Nanobody recognition of an acidic helical surface on a Peribacillus HEAT repeat protein

A surface rich in carboxylates is costly to cover, because a binder must replace the water around them with suitable partners while also fitting the nonpolar patches in between. The site considered here, a set of helices and an adjoining loop on a HEAT repeat domain-containing protein from Peribacillus, poses this problem to a 125-residue nanobody. All structures and outcomes described below come from computation, and none from experiment.

Target sequence, possibly a single domain of the protein: MSAYIDGYELSVERAKELCKSNDSEEILDGISIWECSYKDLTELASTLLMFLETNSEIYIQESASQCLVKLITNEFVTDEIIIKKALHILGSVEDSEINSDIKYSHKLLLDFINRK

Starting nanobody: QVQLVESGGGSVQAGGSLRLSCVASGDTSNIESVGWFRQAPGKEREGVAALVWSDDTTYYADSVKGRFTVSLDNAKNTVYLQMNSLKPEDTALYYCAALVLLSETGSRREFQWYWGQGTQVTVSA

Predicted complex (target, then binder):
């Protein structure tokens, strides 16, 4: 039954180490494992914002935007400062074919915000 | 798909030892890590120990450090939890769980937990 578990303390420590890596594949794994841990998710959201601002790899930008929006829209992260930063950063991304996954994440966040 | 079967649970007096086994079967090629977890009646499930499949890096909860050891026998796809110096507070249903990479495409990573059904450990004063 439970696909979501409290093994998280041990998994989140590994995820944080992966997110500090110089290897993009390790960062992508780290984001996913951290999300699955269900722990320290506000810190995850801050880390994802940092990636969006500082990491130019398209796959990291896509993963970070998708995960960040999932955290907000599922209400795991409700910090209004984080939400406002996410709206700003995602909204400033150029609308292009290369950025289509990022713009879709932006649309999902806008839809969530506007339903209130 | 990964299936996990625990064994080795039982009753023991305080100060005693038990060794739990977790046999992984099915498609084990993408296991990232295996963890041991426990849940006592009326309490939340908690992580006890974990092992990274590829390099045997281990993690332990503070409450079991120095008493419990997790290890892997690659040939048998079996993860062990050696539990020494057992205390009544260690009484719980013990589960193993595997974190498995299901897919990896571009930016996407999909991990899923697979759980065993648990084995009971009871430690008498």

Residues are numbered sequentially along each chain, not by an antibody scheme, and belong to the nanobody unless marked as the target's. Each variant is built from, and compared with, the best design so far, called the template.

1. The first variant combines L99Y, S107D and F111E in CDR3. L99 rests on target I33, S107 lies against target Y59 and hydrogen-bonds to target E62, and F111 covers target D29, S32 and I33. The set is predicted to weaken binding, and no reliable pose emerges. Two new carboxylates beside acidic residues are plausible liabilities, although L99Y may also contribute.

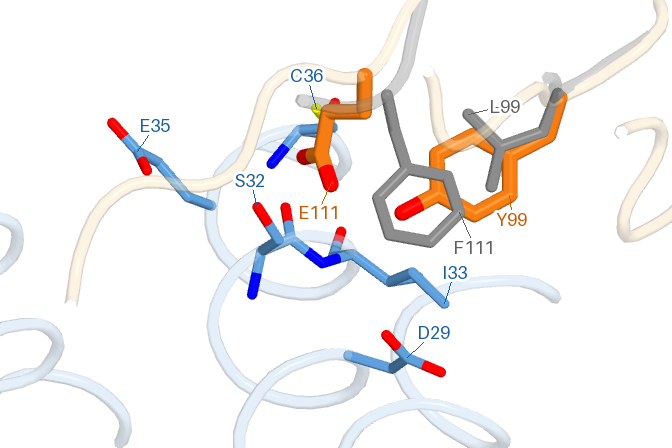
F111E and L99Y overlaid on the template's pose near target D29, S32 and I33, with old side chains gray, new ones orange and target residues blue. In every panel, a dashed line is a polar contact in that particular model; the text counts only contacts that most of the models share.

2. E32Q in CDR1 and Y59L in CDR2 accompany R109E in CDR3. E32 forms a salt bridge with target R14, Y59 touches target L10 and R14, and R109 pairs with target E25 and D29. By the model, this variant is less likely to bind. Its placement is uncertain, perhaps because both charge pairings are removed and one becomes a repulsion.

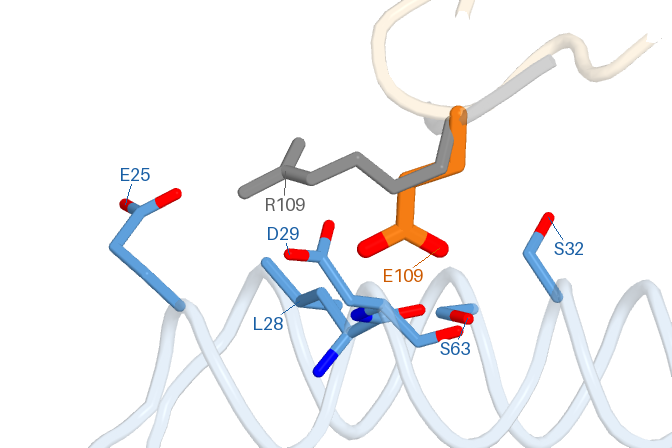
R109E overlaid on the template's pose near target E25, L28 and D29.

3. L99T shortens the side chain against target I33, while W113V replaces a CDR3 tryptophan that only grazes target A3, I5, S11 and C36. The pair is predicted to be deleterious. No dependable complex is obtained, and lost hydrophobic bulk at either position could be responsible.

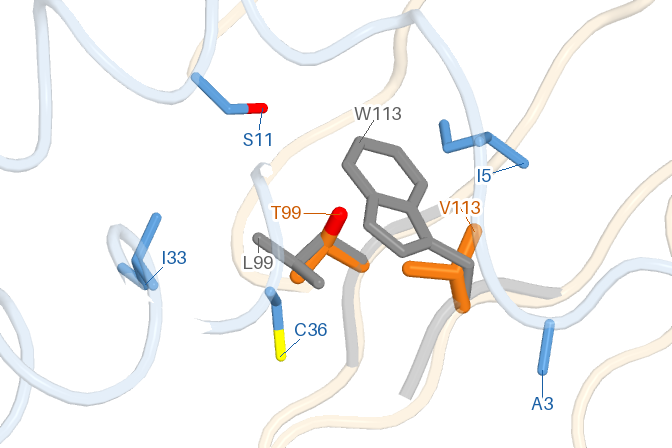
W113V and L99T overlaid on the template's pose near target I5, I33 and C36.

4. E32D shortens the acid paired with target R14, and F111Y adds a hydroxyl to the ring over target D29, S32 and I33. Together they are predicted to strengthen binding, and both enter the template. D32 keeps the salt bridge, while Y111 keeps the packing and gains a hydrogen bond to target D29. Nearby, W113 settles against target Y8 and S11. The new bond is an attractive explanation, but neither mutation is tested alone.

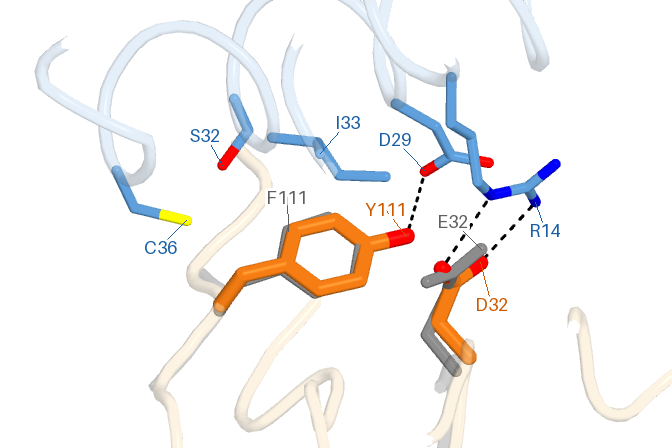
F111Y and E32D with target R14, D29, S32 and I33.

5. Y59W is combined with G106R and R108Y in CDR3. In the current template, Y59 lies against target E13, R14 and E17, hydrogen-bonding to the last. G106 hardly reaches target L28 and Y59, and R108 just brushes target Q66. The model makes this variant more likely to bind, so all three mutations are retained. W59 shifts onto target L10, and R106 packs against and hydrogen-bonds to target Y59. Y108 spreads over target E62, S63 and Q66 and hydrogen-bonds to target D101. Two underused loop positions thus acquire partners, which probably accounts for some of the gain.

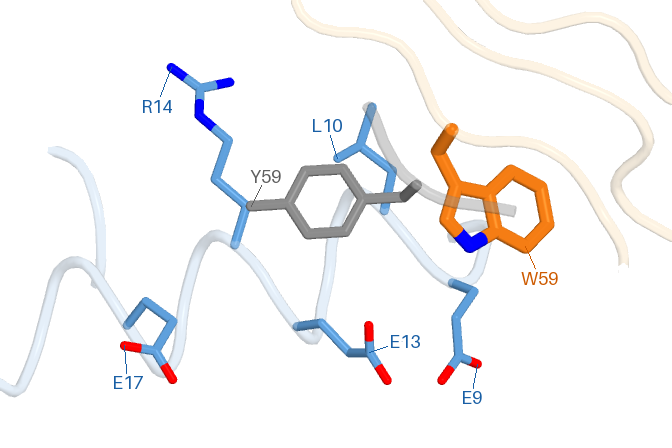
Y59W with target E9, L10, E13, R14 and E17.

6. Y108R restores arginine in place of the ring that contacts target E62, S63, Q66 and D101. The reversion is predicted to be harmful. Those contacts disappear, and the positive charge lies near target K70. Even on an acidic surface, this position appears better suited to a neutral aromatic residue that can donate a hydrogen bond.

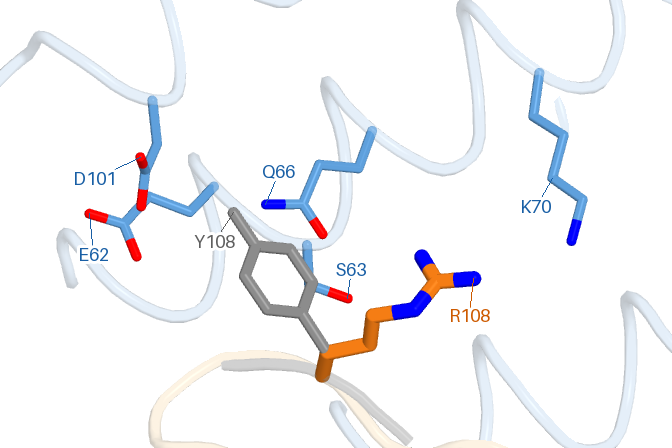
Y108R with target E62, S63, Q66, K70 and D101.

7. G35F enlarges a CDR1 position with no persistent target contact, while R106T and R109Y replace the arginines that engage target Y59 and target E25 and D29, respectively. Binding is predicted to weaken sharply. With no trustworthy pose, the loss of the arginines cannot be separated from possible crowding by F35.

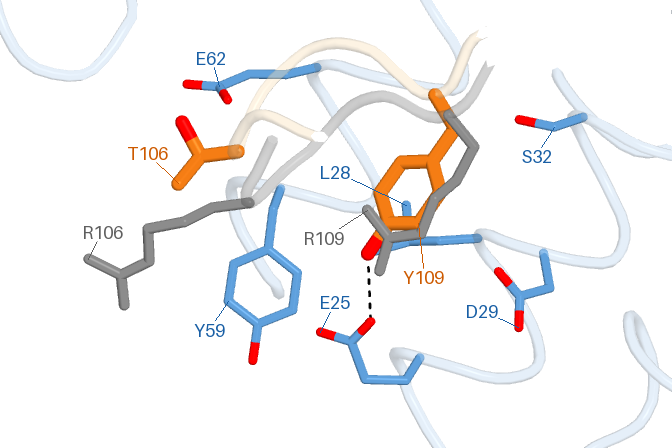
R109Y and R106T with target E25, D29, Y59 and E62.

8. G35S and the CDR2 mutation L51F alter residues without lasting target contacts, and W59E replaces the indole on target L10. The combination is predicted to be deleterious. S35 and F51 remain unengaged, and E59 scarcely meets the leucine. A carboxylate is probably a poor cover for this nonpolar spot, though the other mutations could disturb the nanobody internally.

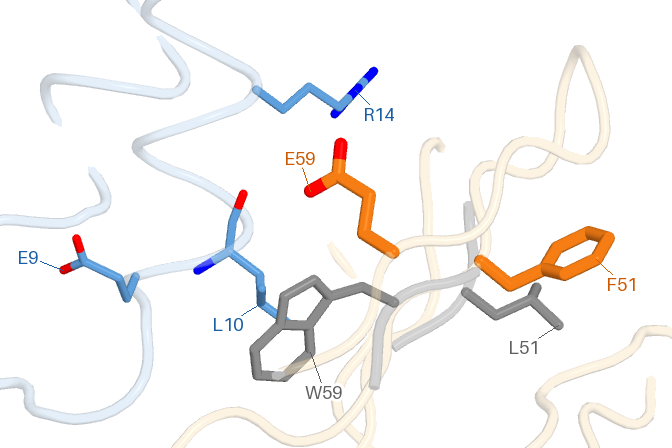
W59E and L51F with target E9, L10 and R14.

9. D32Y exchanges the acid paired with target R14 for an aromatic ring. By the model, the variant is far less likely to bind. Y32 hydrogen-bonds to target R14 and touches target I33, but the salt bridge is gone and several CDR3 contacts rearrange. New salt bridges from R45 and R106 do not compensate, suggesting that position 32 needs negative charge, modest size or both.

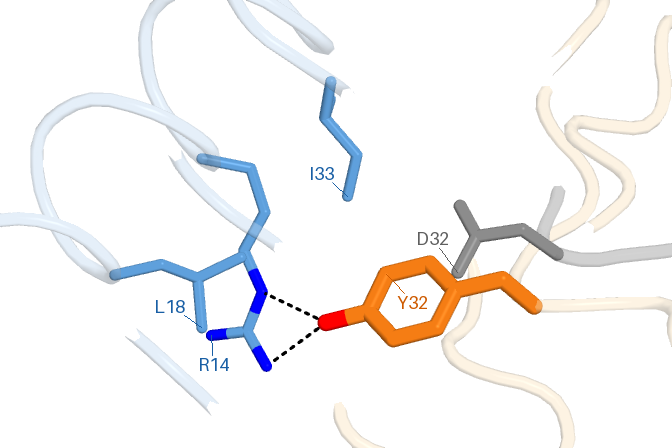
D32Y with target R14, L18 and I33.

10. L99Y, now on its own, enlarges the residue resting on target I33. It is predicted to be very harmful, and the nanobody has no well-defined placement. Tyrosine may be too large or polar for this space. With the threonine of variant 3, this hints at a close fit for leucine.

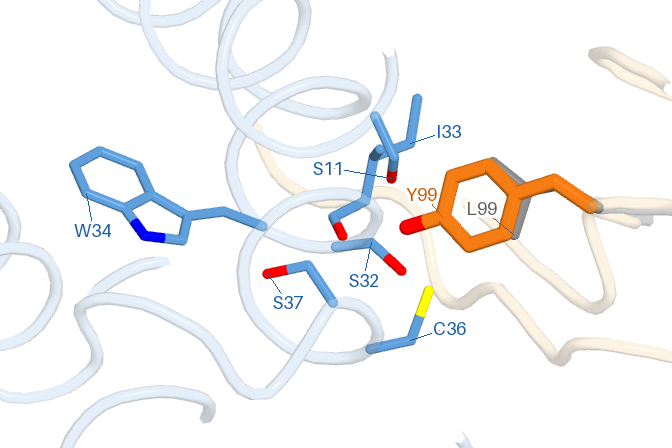
L99Y overlaid on the template's pose near target S32, I33 and C36.

11. R106Q replaces the arginine on target Y59, and Y111T removes the ring over target D29, S32 and I33. The pair is predicted to weaken binding greatly. No credible pose results. Threonine is presumably too short to cover that patch, but the share due to R106Q is unknown.

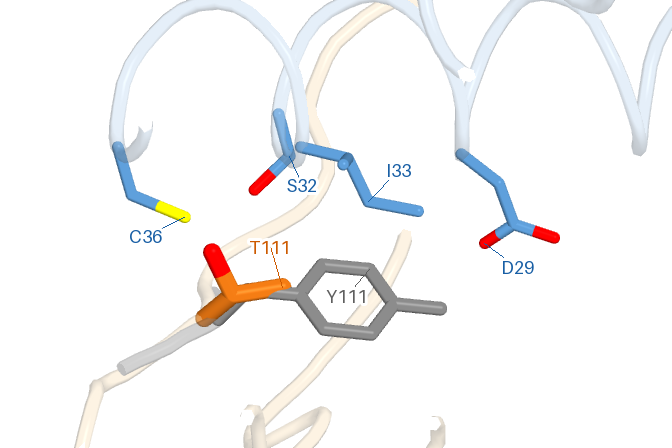
Y111T overlaid on the template's pose near target D29, S32 and I33.

12. R106K and Y108R alter the residues facing target Y59 and the patch around target Q66, while W113F shrinks the ring on target Y8 and S11. This variant is less likely to bind, by the model. K106 packs without a hydrogen bond, R108 again approaches target K70, and F113 contacts target G7, Y8 and C36. Given variant 6, Y108R could suffice to explain the decline.

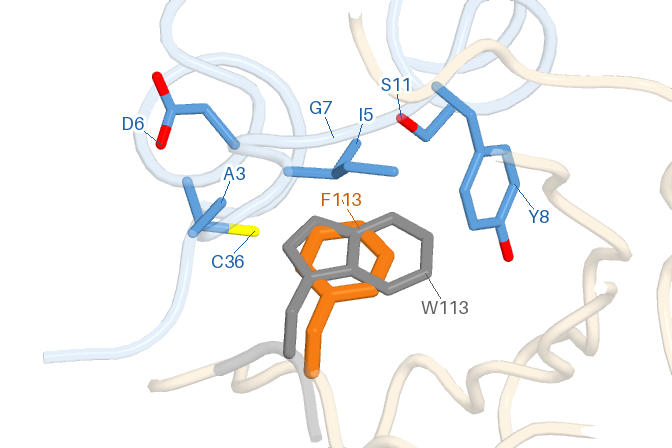
W113F with target G7, Y8, S11 and C36.

13. Y108N and Y111F replace the tyrosines that hydrogen-bond to target D101 and D29, respectively, and Q112V changes a neighbor with no stable target contact. The prediction is strongly deleterious. N108 only skims target Q66, F111 keeps its packing but not its hydrogen bonds, and V112 remains unengaged. The loss probably reflects the two tyrosines, in unknown proportion.

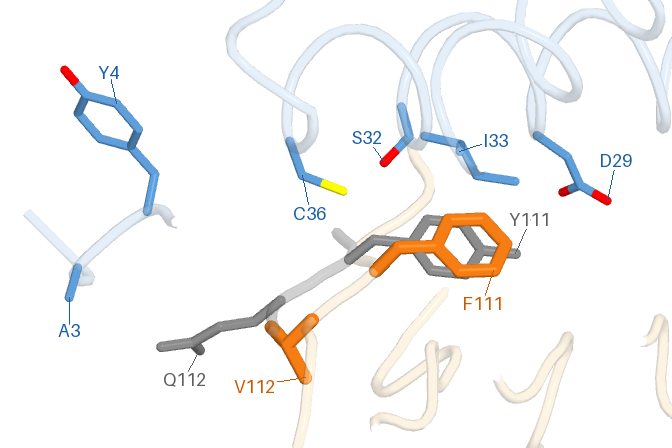
Y111F and Q112V with target D29, S32, I33 and C36.

14. E104K reverses the charge of a CDR3 residue lying close to target E25. The mutation is predicted to be beneficial and joins the template. K104 forms a salt bridge with that glutamate, so the likely cause is a repulsion turned into an attraction. Elsewhere, W113 gains a hydrogen bond to the backbone of target C36, while S107 loses its backbone bond to target S63.

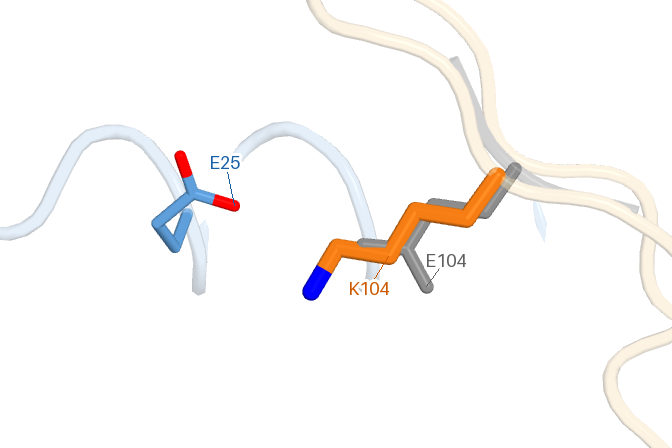
E104K with target E25.

15. R109Y, alone this time, replaces the arginine that bridges target E25 and D29 and packs on target L28. Weaker binding is predicted. Y109 preserves both the packing and a backbone hydrogen bond to target S32, which points to the lost salt bridges as the cause.

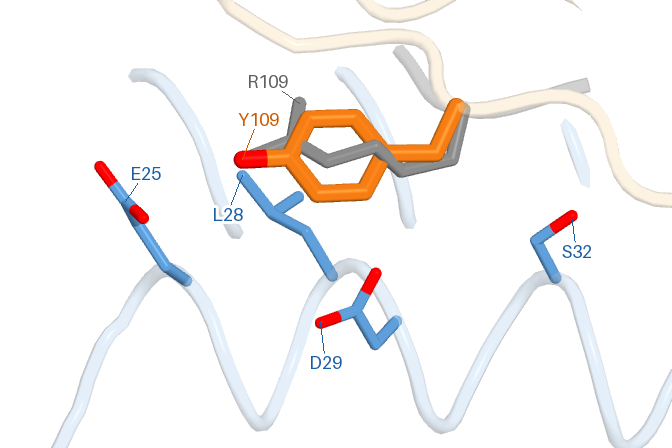
R109Y with target E25, L28, D29 and S32.

16. A50I enlarges a CDR2 residue against target Y8 and L10, K104R changes the partner of target E25, and Y111D replaces the ring over target D29, S32 and I33. The model finds this variant much less likely to bind and cannot place it with confidence. An aspartate beside target D29 is the most obvious suspect, although I50 may also crowd the interface.

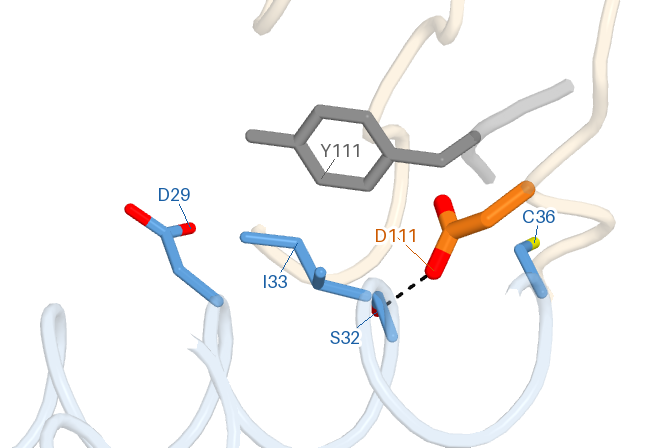
Y111D overlaid on the template's pose near target D29, S32 and I33.

17. W59Y replaces the indole now lying on target E9 and L10. It comes with R106K and S107G, at two residues that pack on target Y59, with S107 also hydrogen-bonding to target E62. The set is predicted to be highly deleterious. The nanobody's Y59 returns to target E13, R14 and E17, K106 and G107 make no hydrogen bonds to the target, and Y108 loses part of its packing. Glycine may loosen the loop, but no single cause is isolated.

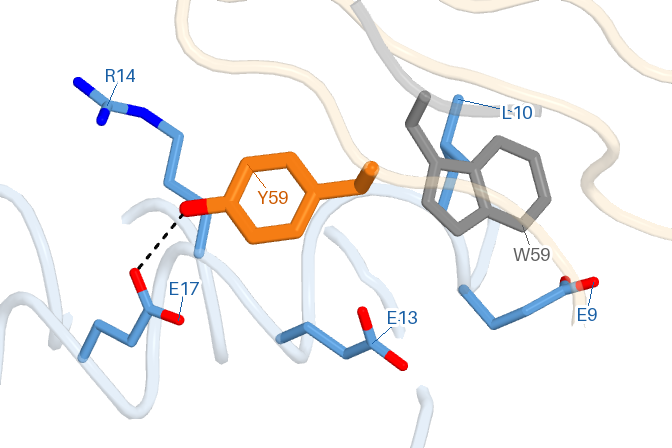
W59Y with target E9, L10, E13, R14 and E17.

The best design overall is variant 14, which carries E32D, Y59W, E104K, G106R, R108Y and F111Y. By the model it is far more likely to bind than the starting nanobody, although its interface is predicted with only moderate confidence.

Final nanobody: QVQLVESGGGSVQAGGSLRLSCVASGDTSNIDSVGWFRQAPGKEREGVAALVWSDDTTWYADSVKGRFTVSLDNAKNTVYLQMNSLKPEDTALYYCAALVLLSKTRSYREYQWYWGQGTQVTVSA

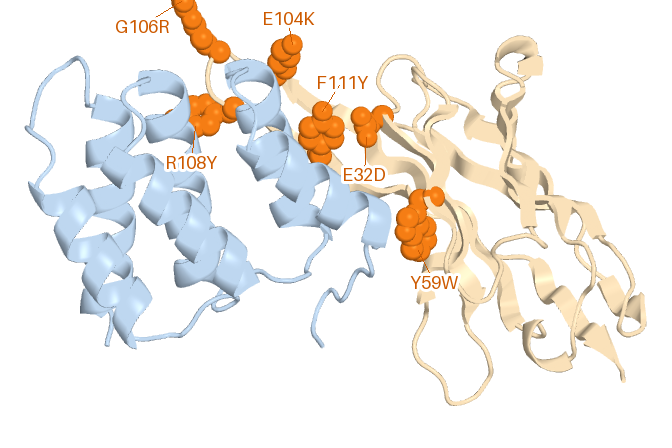
The final complex, with the target pale blue, the nanobody pale orange and side chains that differ from the start shown as orange spheres.

The predictions favor an interface carried mainly by CDR3, with charges matched to their immediate neighbors. Single mutations support K104 and R109 opposite target E25 and D29, a small acid at position 32 opposite target R14, leucine at 99 on target I33, and tyrosine at 108 reaching target D101. Combined mutations lend less direct support to Y111 over target D29 and I33, R106 and S107 against target Y59, W59 on target L10, and W113 beside target Y8. The same predictions argue against acids facing the target's carboxylates, positive charge near target K70, tyrosine at 32, 99 or 109, and small residues in place of the rings at 108 and 111.